The target is a YugN-like family protein from Priestia: MKFEYAKFDSLKVDLDLLDEIMHQFGLVRAGQWDYERVTYDRKFEFQRDTFYLRVQGHAISGDVGGRHAVIHLMTPLLGKHYYPHGVEYGDGEYFPPSLVEQCEKILTQIKSQLETVQL

The starting design is a minibinder of 91 residues: SRYERYQRYRKFYRVLILIVQEMKSKEKRRELIRRFRRFVDRVVDEEEEEGEELSEEELMDLFEEFFLEAAEELGEVSEEKVREIVEEVRQ

Predicted structure:
Amino acid sequence: MKFEYAKFDSLKVDLDLLDEIMHQFGLVRAGQWDYERVTYDRKFEFQRDTFYLRVQGHAISGDVGGRHAVIHLMTPLLGKHYYPHGVEYGDGEYFPPSLVEQCEKILTQIKSQLETVQL
Amino acid sequence: SRYERYQRYRKFYRVLILIVQEMKSKEKRRELIRRFRRFVDRVVDEEEEEGEELSEEELMDLFEEFFLEAAEELGEVSEEKVREIVEEVRQ
Repeated sequence: MKFEYAKFDSLKVDLDLLDEIMHQFGLVRAGQWDYERVTYDRKFEFQRDTFYLRVQGHAISGDVGGRHAVIHLMTPLLGKHYYPHGVEYGDGEYFPPSLVEQCEKILTQIKSQLETVQL
Repeated sequence: SRYERYQRYRKFYRVLILIVQEMKSKEKRRELIRRFRRFVDRVVDEEEEEGEELSEEELMDLFEEFFLEAAEELGEVSEEKVREIVEEVRQ
């Protein structure tokens, strides 16, 4: 599912500050190294199911391997892990309402901090 | 090691975030962030040129001095608040 009302796509943040804030909220940099994109994931275990809160962004100044890259954030996603196929972030998935509410609170807190340090 | 150096500089981004939260002017927040980024560049470059890493305590003292000078010039965060934030992160 997408959290479009979170309006993360307006945020432009220094990569190092972004890394630090995401780590404070338990989102870790994931995936293969990419000089244009970053991905942050937080894993949730809920009643034998695994879910991922995902925040992505792309470099609009510099590259991800350099110092002082500026990242334009994208709409956050919530996905369910389907063993062995992977994580499904598409529409039509059922997500526990308590998990969605928890993710919304986390995203609100993240956005509040990012707004104070955005460029 | 390179990995340990990476971990050391992350603390100072935490200090920066906490200080910026005490500031009201968006323009002054951006100026502090810009000065901080330049300062990190200078420290990293100097460590590479000399081939010698500063100790964690030396880095904390160096960055505390940076934040104290910047706060005095920008005028939105007291010296006392800067010292409190640095001490919180030092622990």

The site centres on a target helix where acidic Asp16, Asp19 and Glu20 sit alongside hydrophobic Leu17 and Ile21, with Asp14 and His23 close by. The target also offers a loop carrying Arg67 and His68, and a stretch near its C-terminus with Thr116 and Val117. The binder meets this surface with its first two helices.

All structures and outcomes here are computed predictions, and none has been measured. Each trial makes one or two swaps in the template, the best design so far.

## Trial 1: I17M

What happens when methionine replaces Ile17 in the binder's first helix? I17M scores below the template. Both side chains lie against the target's Leu17, Glu20 and Ile21, so the contacts don't explain the drop. Perhaps the stiffer, branched isoleucine fits at a lower cost than flexible methionine.

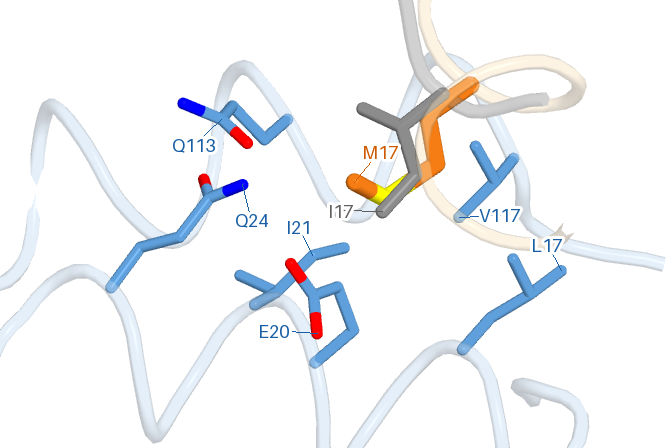
I17M, with the old side chain in gray, the new one in orange, and target residues including Leu17, Glu20 and Ile21 in blue. Throughout, dashed lines are the polar contacts of just the one model drawn; the description keeps to bonds found in a majority of the models.

## Trial 2: R37M

How does R37M, in the second helix, fare? It scores about level with the template, which stays as it is. The binder loses a salt bridge to the target's Asp14 and hydrogen bonding to His68, but methionine still touches both and also reaches Leu17. The new hydrophobic contact may offset the polar losses.

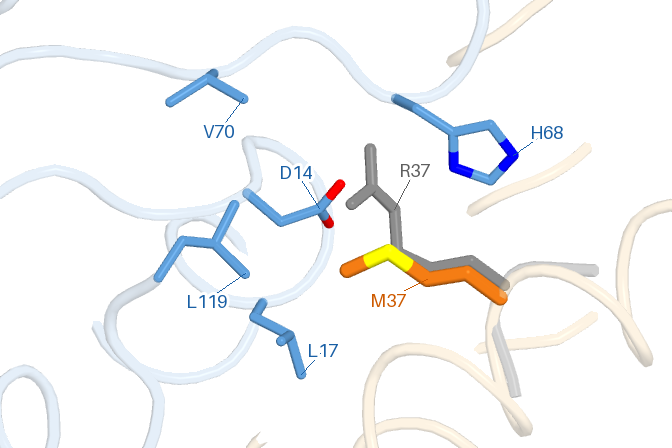
R37M beside the target's Asp14, Leu17 and His68.

## Trial 3: V20N

What does a polar side chain do at binder position 20? V20N leaves predicted binding essentially unchanged and is not kept. Valine rests against the target's Thr116, whereas asparagine hydrogen-bonds to its backbone, and the binder's Arg29 settles against the same threonine. It looks like an even trade.

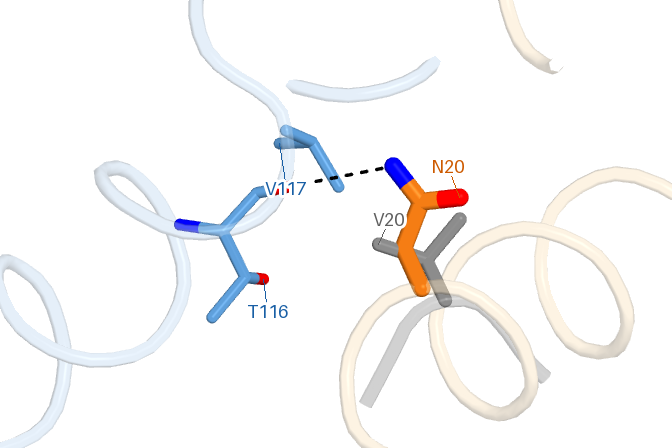
V20N near the target's Thr116 and Val117.

## Trial 4: R14K and R29E

What comes of pairing R14K with R29E? The design scores far below the template. The binder's Arg14 only grazes the target's Glu20 and Gln24, and its Arg29 only grazes the target's Thr116. The variant cannot be placed reliably on the target, so there are no new contacts to explain the fall or single out either swap.

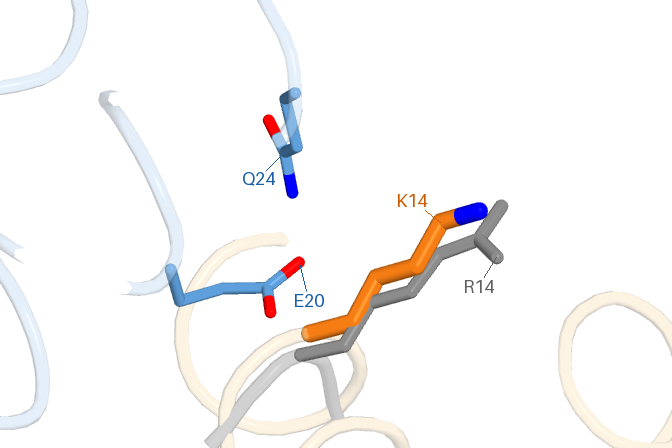
R14K with the target's Glu20 and Gln24.

## Trial 5: Y6W

Does a larger ring at binder position 6 change anything? With Y6W, predicted binding is stronger, and this design becomes the template. Tyrosine hardly reaches the target's Asp19. Tryptophan spreads across Asp16, Asp19, Glu20 and His23 and hydrogen-bonds to the Asp16 backbone. Its broad ring and NH donor seem to suit this helix face, outweighing the packing lost between binder Arg37 and target His68.

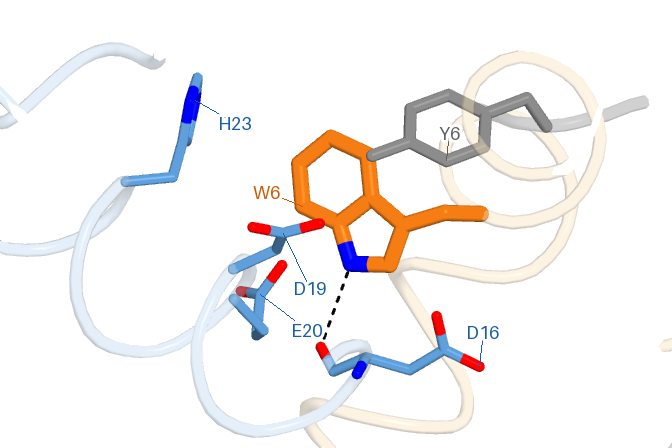
Y6W by the target's Asp16, Asp19, Glu20 and His23, with the old binder laid onto the new pose.

## Trial 6: R2D and R5L

What if R2D and R5L replace two arginines near the binder's N-terminus? The pair scores below the template. Binder Arg2 forms salt bridges with the target's Asp16 and Asp19, and aspartate gives these up, touching the target's Arg67 instead. Leucine at position 5 keeps contact with Arg67 without the charge repulsion, but binder Asp45 loses its bridge to that residue. The lost charge pairs probably outweigh any relief.

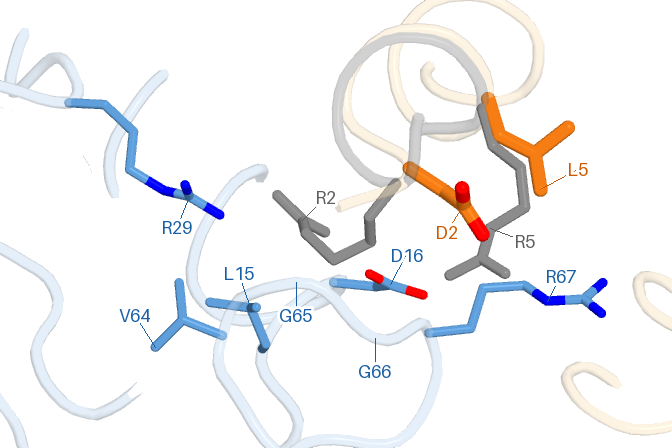
R2D and R5L among the target's Asp16, Arg29, Gly65 and Arg67.

## Trial 7: R2F and R14L

How do two hydrophobic swaps, R2F and R14L, compare with the template? Predicted binding is much weaker. Phenylalanine occupies much the same surroundings as binder Arg2 but cannot form salt bridges with the target's Asp16 and Asp19. Leucine only skims the target's Gln24, where Arg14 rested. Covering acidic groups without a partner charge may be costly, though this trial cannot separate the swaps.

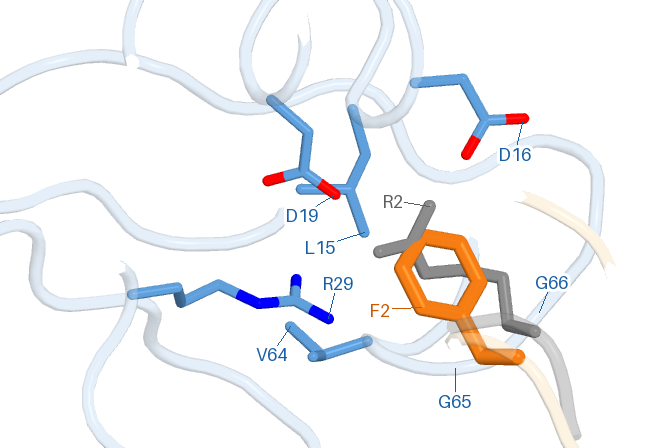
R2F against the target's Leu15, Asp16, Asp19, Arg29 and Gly65.

## Trial 8: W6R and D45E

Where do W6R and D45E leave the design? It scores below the template. The new arginine forms salt bridges with the target's Asp16 and Asp19, but it sits near the target's positive Arg29 and lacks tryptophan's backbone hydrogen bond and reach to Glu20 and His23. Binder Glu45, meanwhile, fails to keep the bridge to target Arg67. The new charge pairs apparently don't cover these losses.

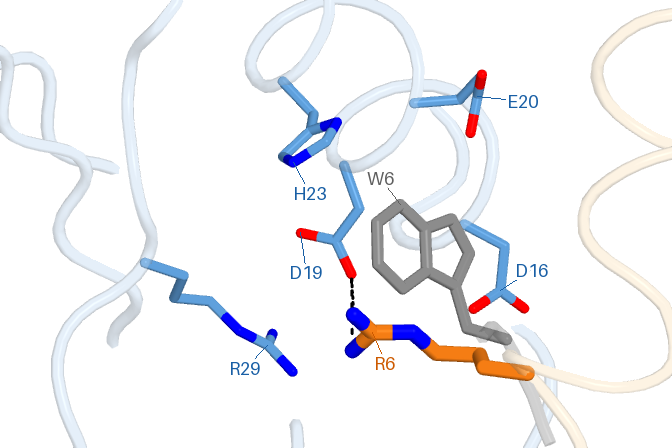
W6R with the target's Asp16, Asp19, Glu20, His23 and Arg29.

## Trial 9: R5S and I17R

What is the effect of R5S together with I17R? The result falls far below the template. Serine makes no lasting contact with the target. Arginine at position 17 gains a salt bridge to the target's Glu20 and hydrogen bonds to Gln24 and Gln113, but leaves the target's Leu17. A charge may be poorly suited to this hydrophobic patch, although losing binder Arg5 could matter too.

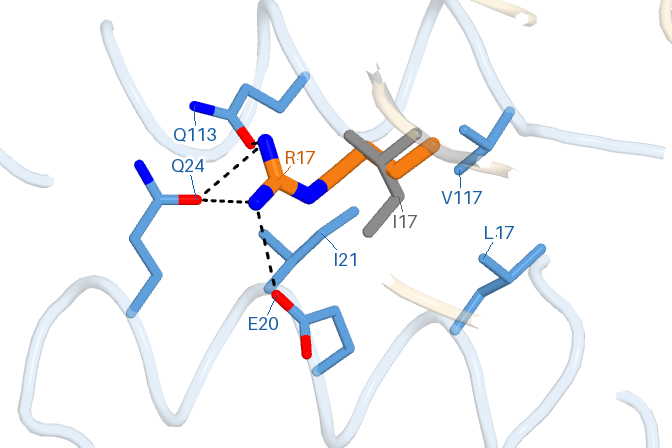
I17R amid the target's Leu17, Glu20, Ile21, Gln24 and Gln113.

## Trial 10: W6F

How does phenylalanine compare with tryptophan at binder position 6? W6F weakens predicted binding. The smaller ring still covers the target's Asp16, Asp19 and Glu20, but it misses His23 and has no donor for the backbone hydrogen bond. Tyrosine and arginine also miss these contacts, which suggests they are what sets tryptophan apart.

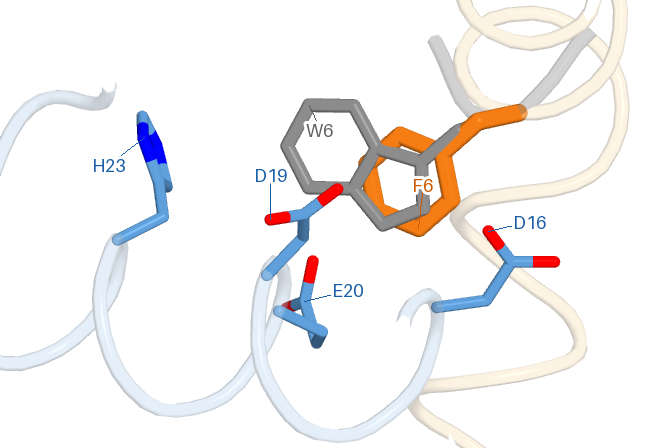
W6F facing the target's Asp16, Asp19, Glu20 and His23.

## Trial 11: R10K

What does R10K, which keeps the positive charge, do? It scores below the template. Binder Arg10 forms a salt bridge with the target's Glu20, and both leans on and hydrogen-bonds to His23. Lysine scarcely reaches either. Arginine's length and flat, hydrogen-bonding guanidinium group seem to matter beyond charge alone.

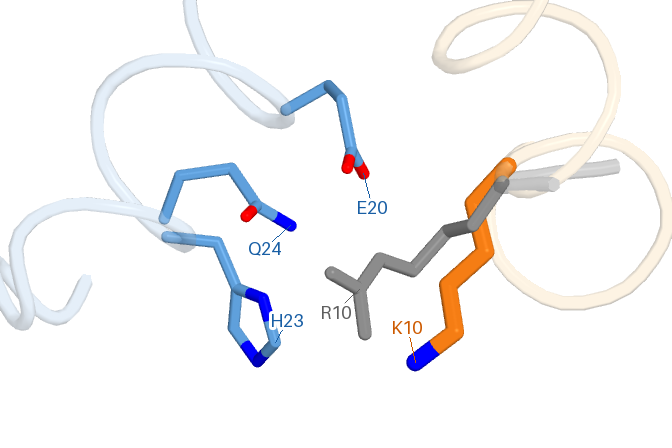
R10K next to the target's Glu20, His23 and Gln24.

## Trial 12: V20M and R29W

How does the interface respond to V20M with R29W? Predicted binding is much weaker. Methionine shifts the contact at position 20 from the target's Thr116 to Val117, tryptophan takes up Thr116, and binder Ile33 loses its hold on Val117. The two bulky side chains may crowd this corner.

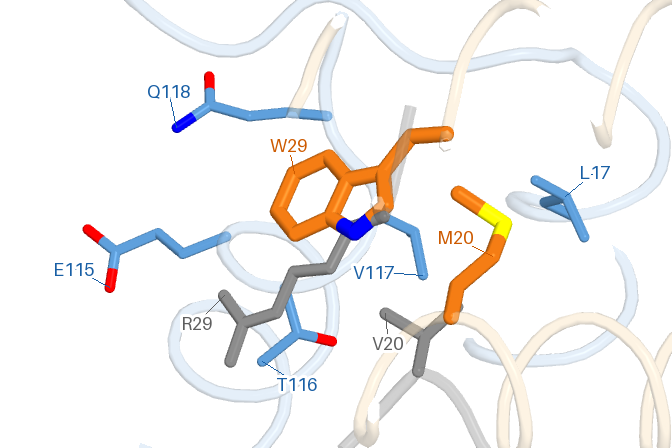
V20M and R29W near the target's Leu17, Thr116 and Val117.

## Trial 13: R14L and R30Q

What happens when R14L is paired with R30Q? The design scores above the template and replaces it. Leucine lies against the target's Glu20, where arginine lay against Gln24. Glutamine hydrogen-bonds to the backbone of the target's Val117 and Gln118, in a region Arg30 only brushed. Binder Lys26 and Ile33 also gain contacts, with target Leu119 and Leu17 respectively.

A closer fit to the target's tail may help, but neither swap is tested alone. The result also hints that R2F was the main problem in trial 7.

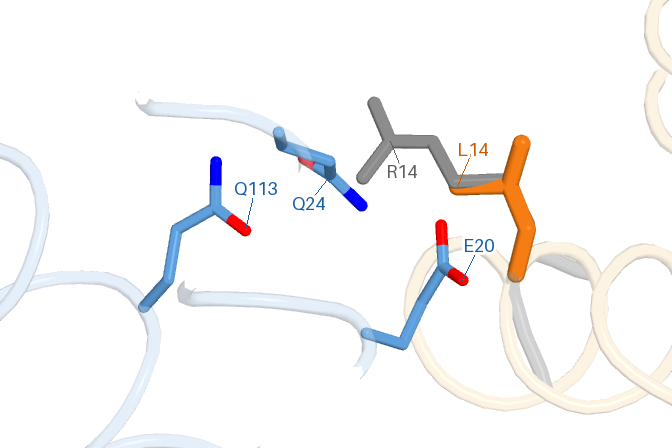
R14L with the target's Glu20, Gln24 and Gln113.

## Trial 14: L14T

What about threonine in place of the binder's new Leu14? L14T scores below the template. It exchanges leucine's packing against the target's Glu20 for a hydrogen bond to the same residue. Such a bond must compete with water and may be worth less than the nonpolar contact.

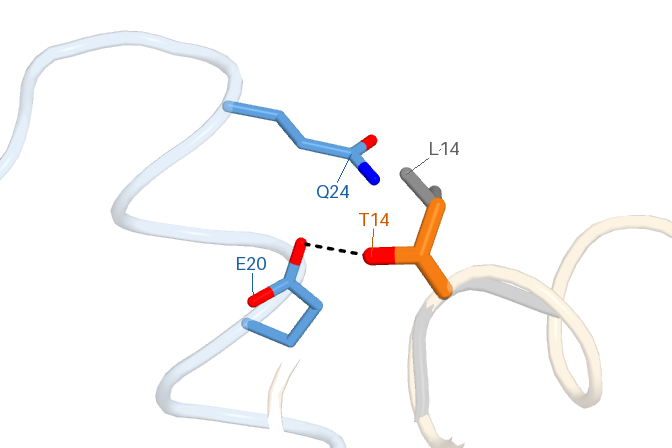
L14T beside the target's Glu20 and Gln24.

## Trial 15: R10W and R37Y

How do the aromatic swaps R10W and R37Y turn out? They score far below the template. Tryptophan loses Arg10's links to the target's Glu20 and His23, and nearby binder Trp6 comes away from target Asp16. Tyrosine replaces the salt bridge to target Asp14 with a hydrogen bond and adds contact with Leu17. Since position 37 tolerated methionine, R10W is the likelier cause.

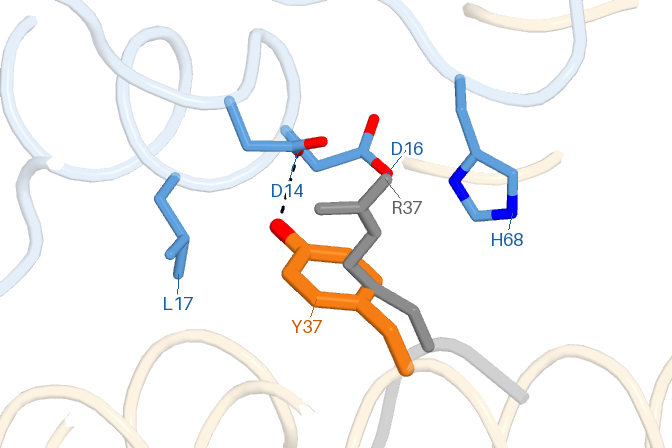
R37Y among the target's Asp14, Asp16, Leu17 and His68.

## Trial 16: Y13F and V40Y

What follows from combining Y13F with V40Y? Predicted binding is stronger, and both swaps join the template. Phenylalanine stays against the target's Asp16 and Leu17, giving up the hydrogen bond to Asp16 and the contact with Glu20. Binder Val40 had no consistent partner, but tyrosine reaches the target's Arg67, as binder Val44 now does too.

Aromatic rings often pack well against arginine, which may outweigh contacts lost by the binder's Lys26, Ile33 and Arg37. The credit still belongs to the pair.

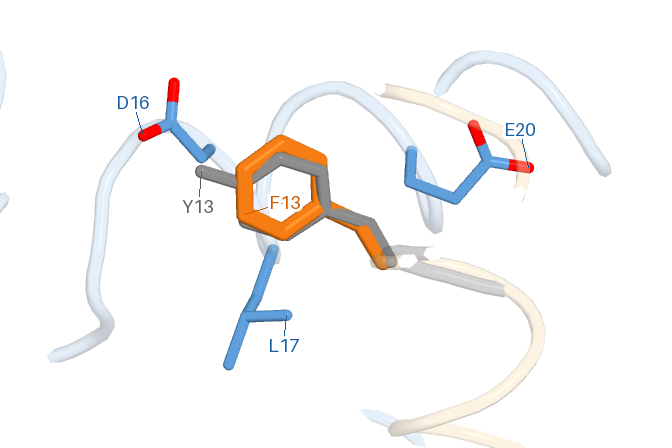
Y13F over the target's Asp16, Leu17 and Glu20.

## Trial 17: R2M and R10F

How does the design fare with R2M and R10F? It scores far below the template. Methionine stays near the target's Leu15 and Gly65 but loses the salt bridges to Asp16 and Asp19. Phenylalanine hardly meets the target's Glu20 and misses His23, and binder Trp6 again parts from target Asp16. Stripping positive partners from this acidic helix is the likely cost.

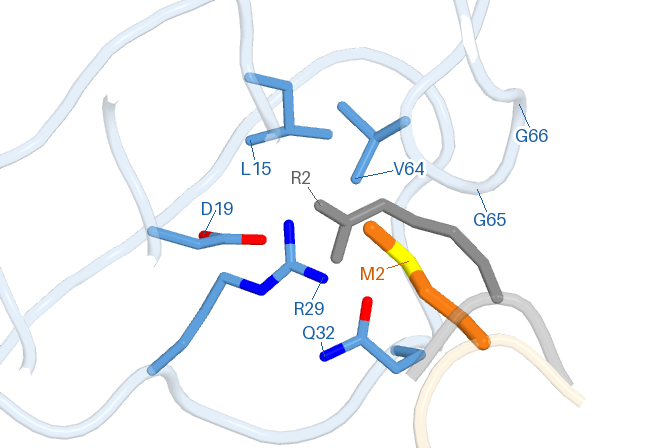
R2M near the target's Leu15, Asp19, Arg29 and Gly65.

## The best design

The best design comes from trial 16. It carries Y6W, Y13F, R14L, R30Q and V40Y, and scores far above the start.

Its sequence is: SRYERWQRYRKFFLVLILIVQEMKSKEKRQELIRRFRRFYDRVVDEEEEEGEELSEEELMDLFEEFFLEAAEELGEVSEEKVREIVEEVRQ

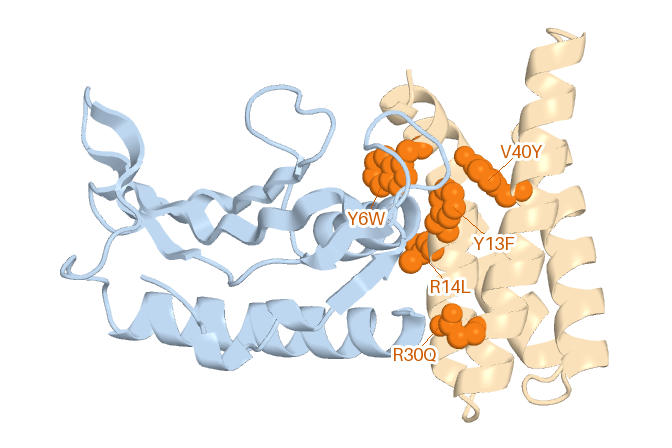
The final complex, with the target in pale blue, the binder in pale orange, and side chains that differ from the start as orange spheres.

## What this target wants

Along the target's acidic helix, the predictions favor a large aromatic flanked by arginines. Binder Arg2 pairs with target Asp16 and Asp19, binder Arg10 engages target Glu20 and His23, and Trp6 lies between them, bonded to the target's backbone. Further along, they favor nonpolar side chains: the binder's Phe13, Leu14, Leu16 and Ile17 together cover the target's Leu17, Glu20 and Ile21.

On the binder's second helix, the favored design offers Gln30 to the backbone of the target's tail and Ile33 to its Val117. Binder Tyr40, Asp41, Val44 and Asp45 surround target Arg67 with packing and negative charge. Binder positions 20 and 37 look more forgiving, accepting asparagine and methionine respectively.

Single swaps argue against a smaller ring at binder position 6, lysine at 10, threonine at 14 and methionine at 17. Paired swaps suggest, less directly, avoiding the loss of Arg2, aromatics at 10, a charge at 17 and added bulk at 20 and 29 together. In these predictions, a new hydrogen bond or salt bridge often fails to repay the packing it displaces.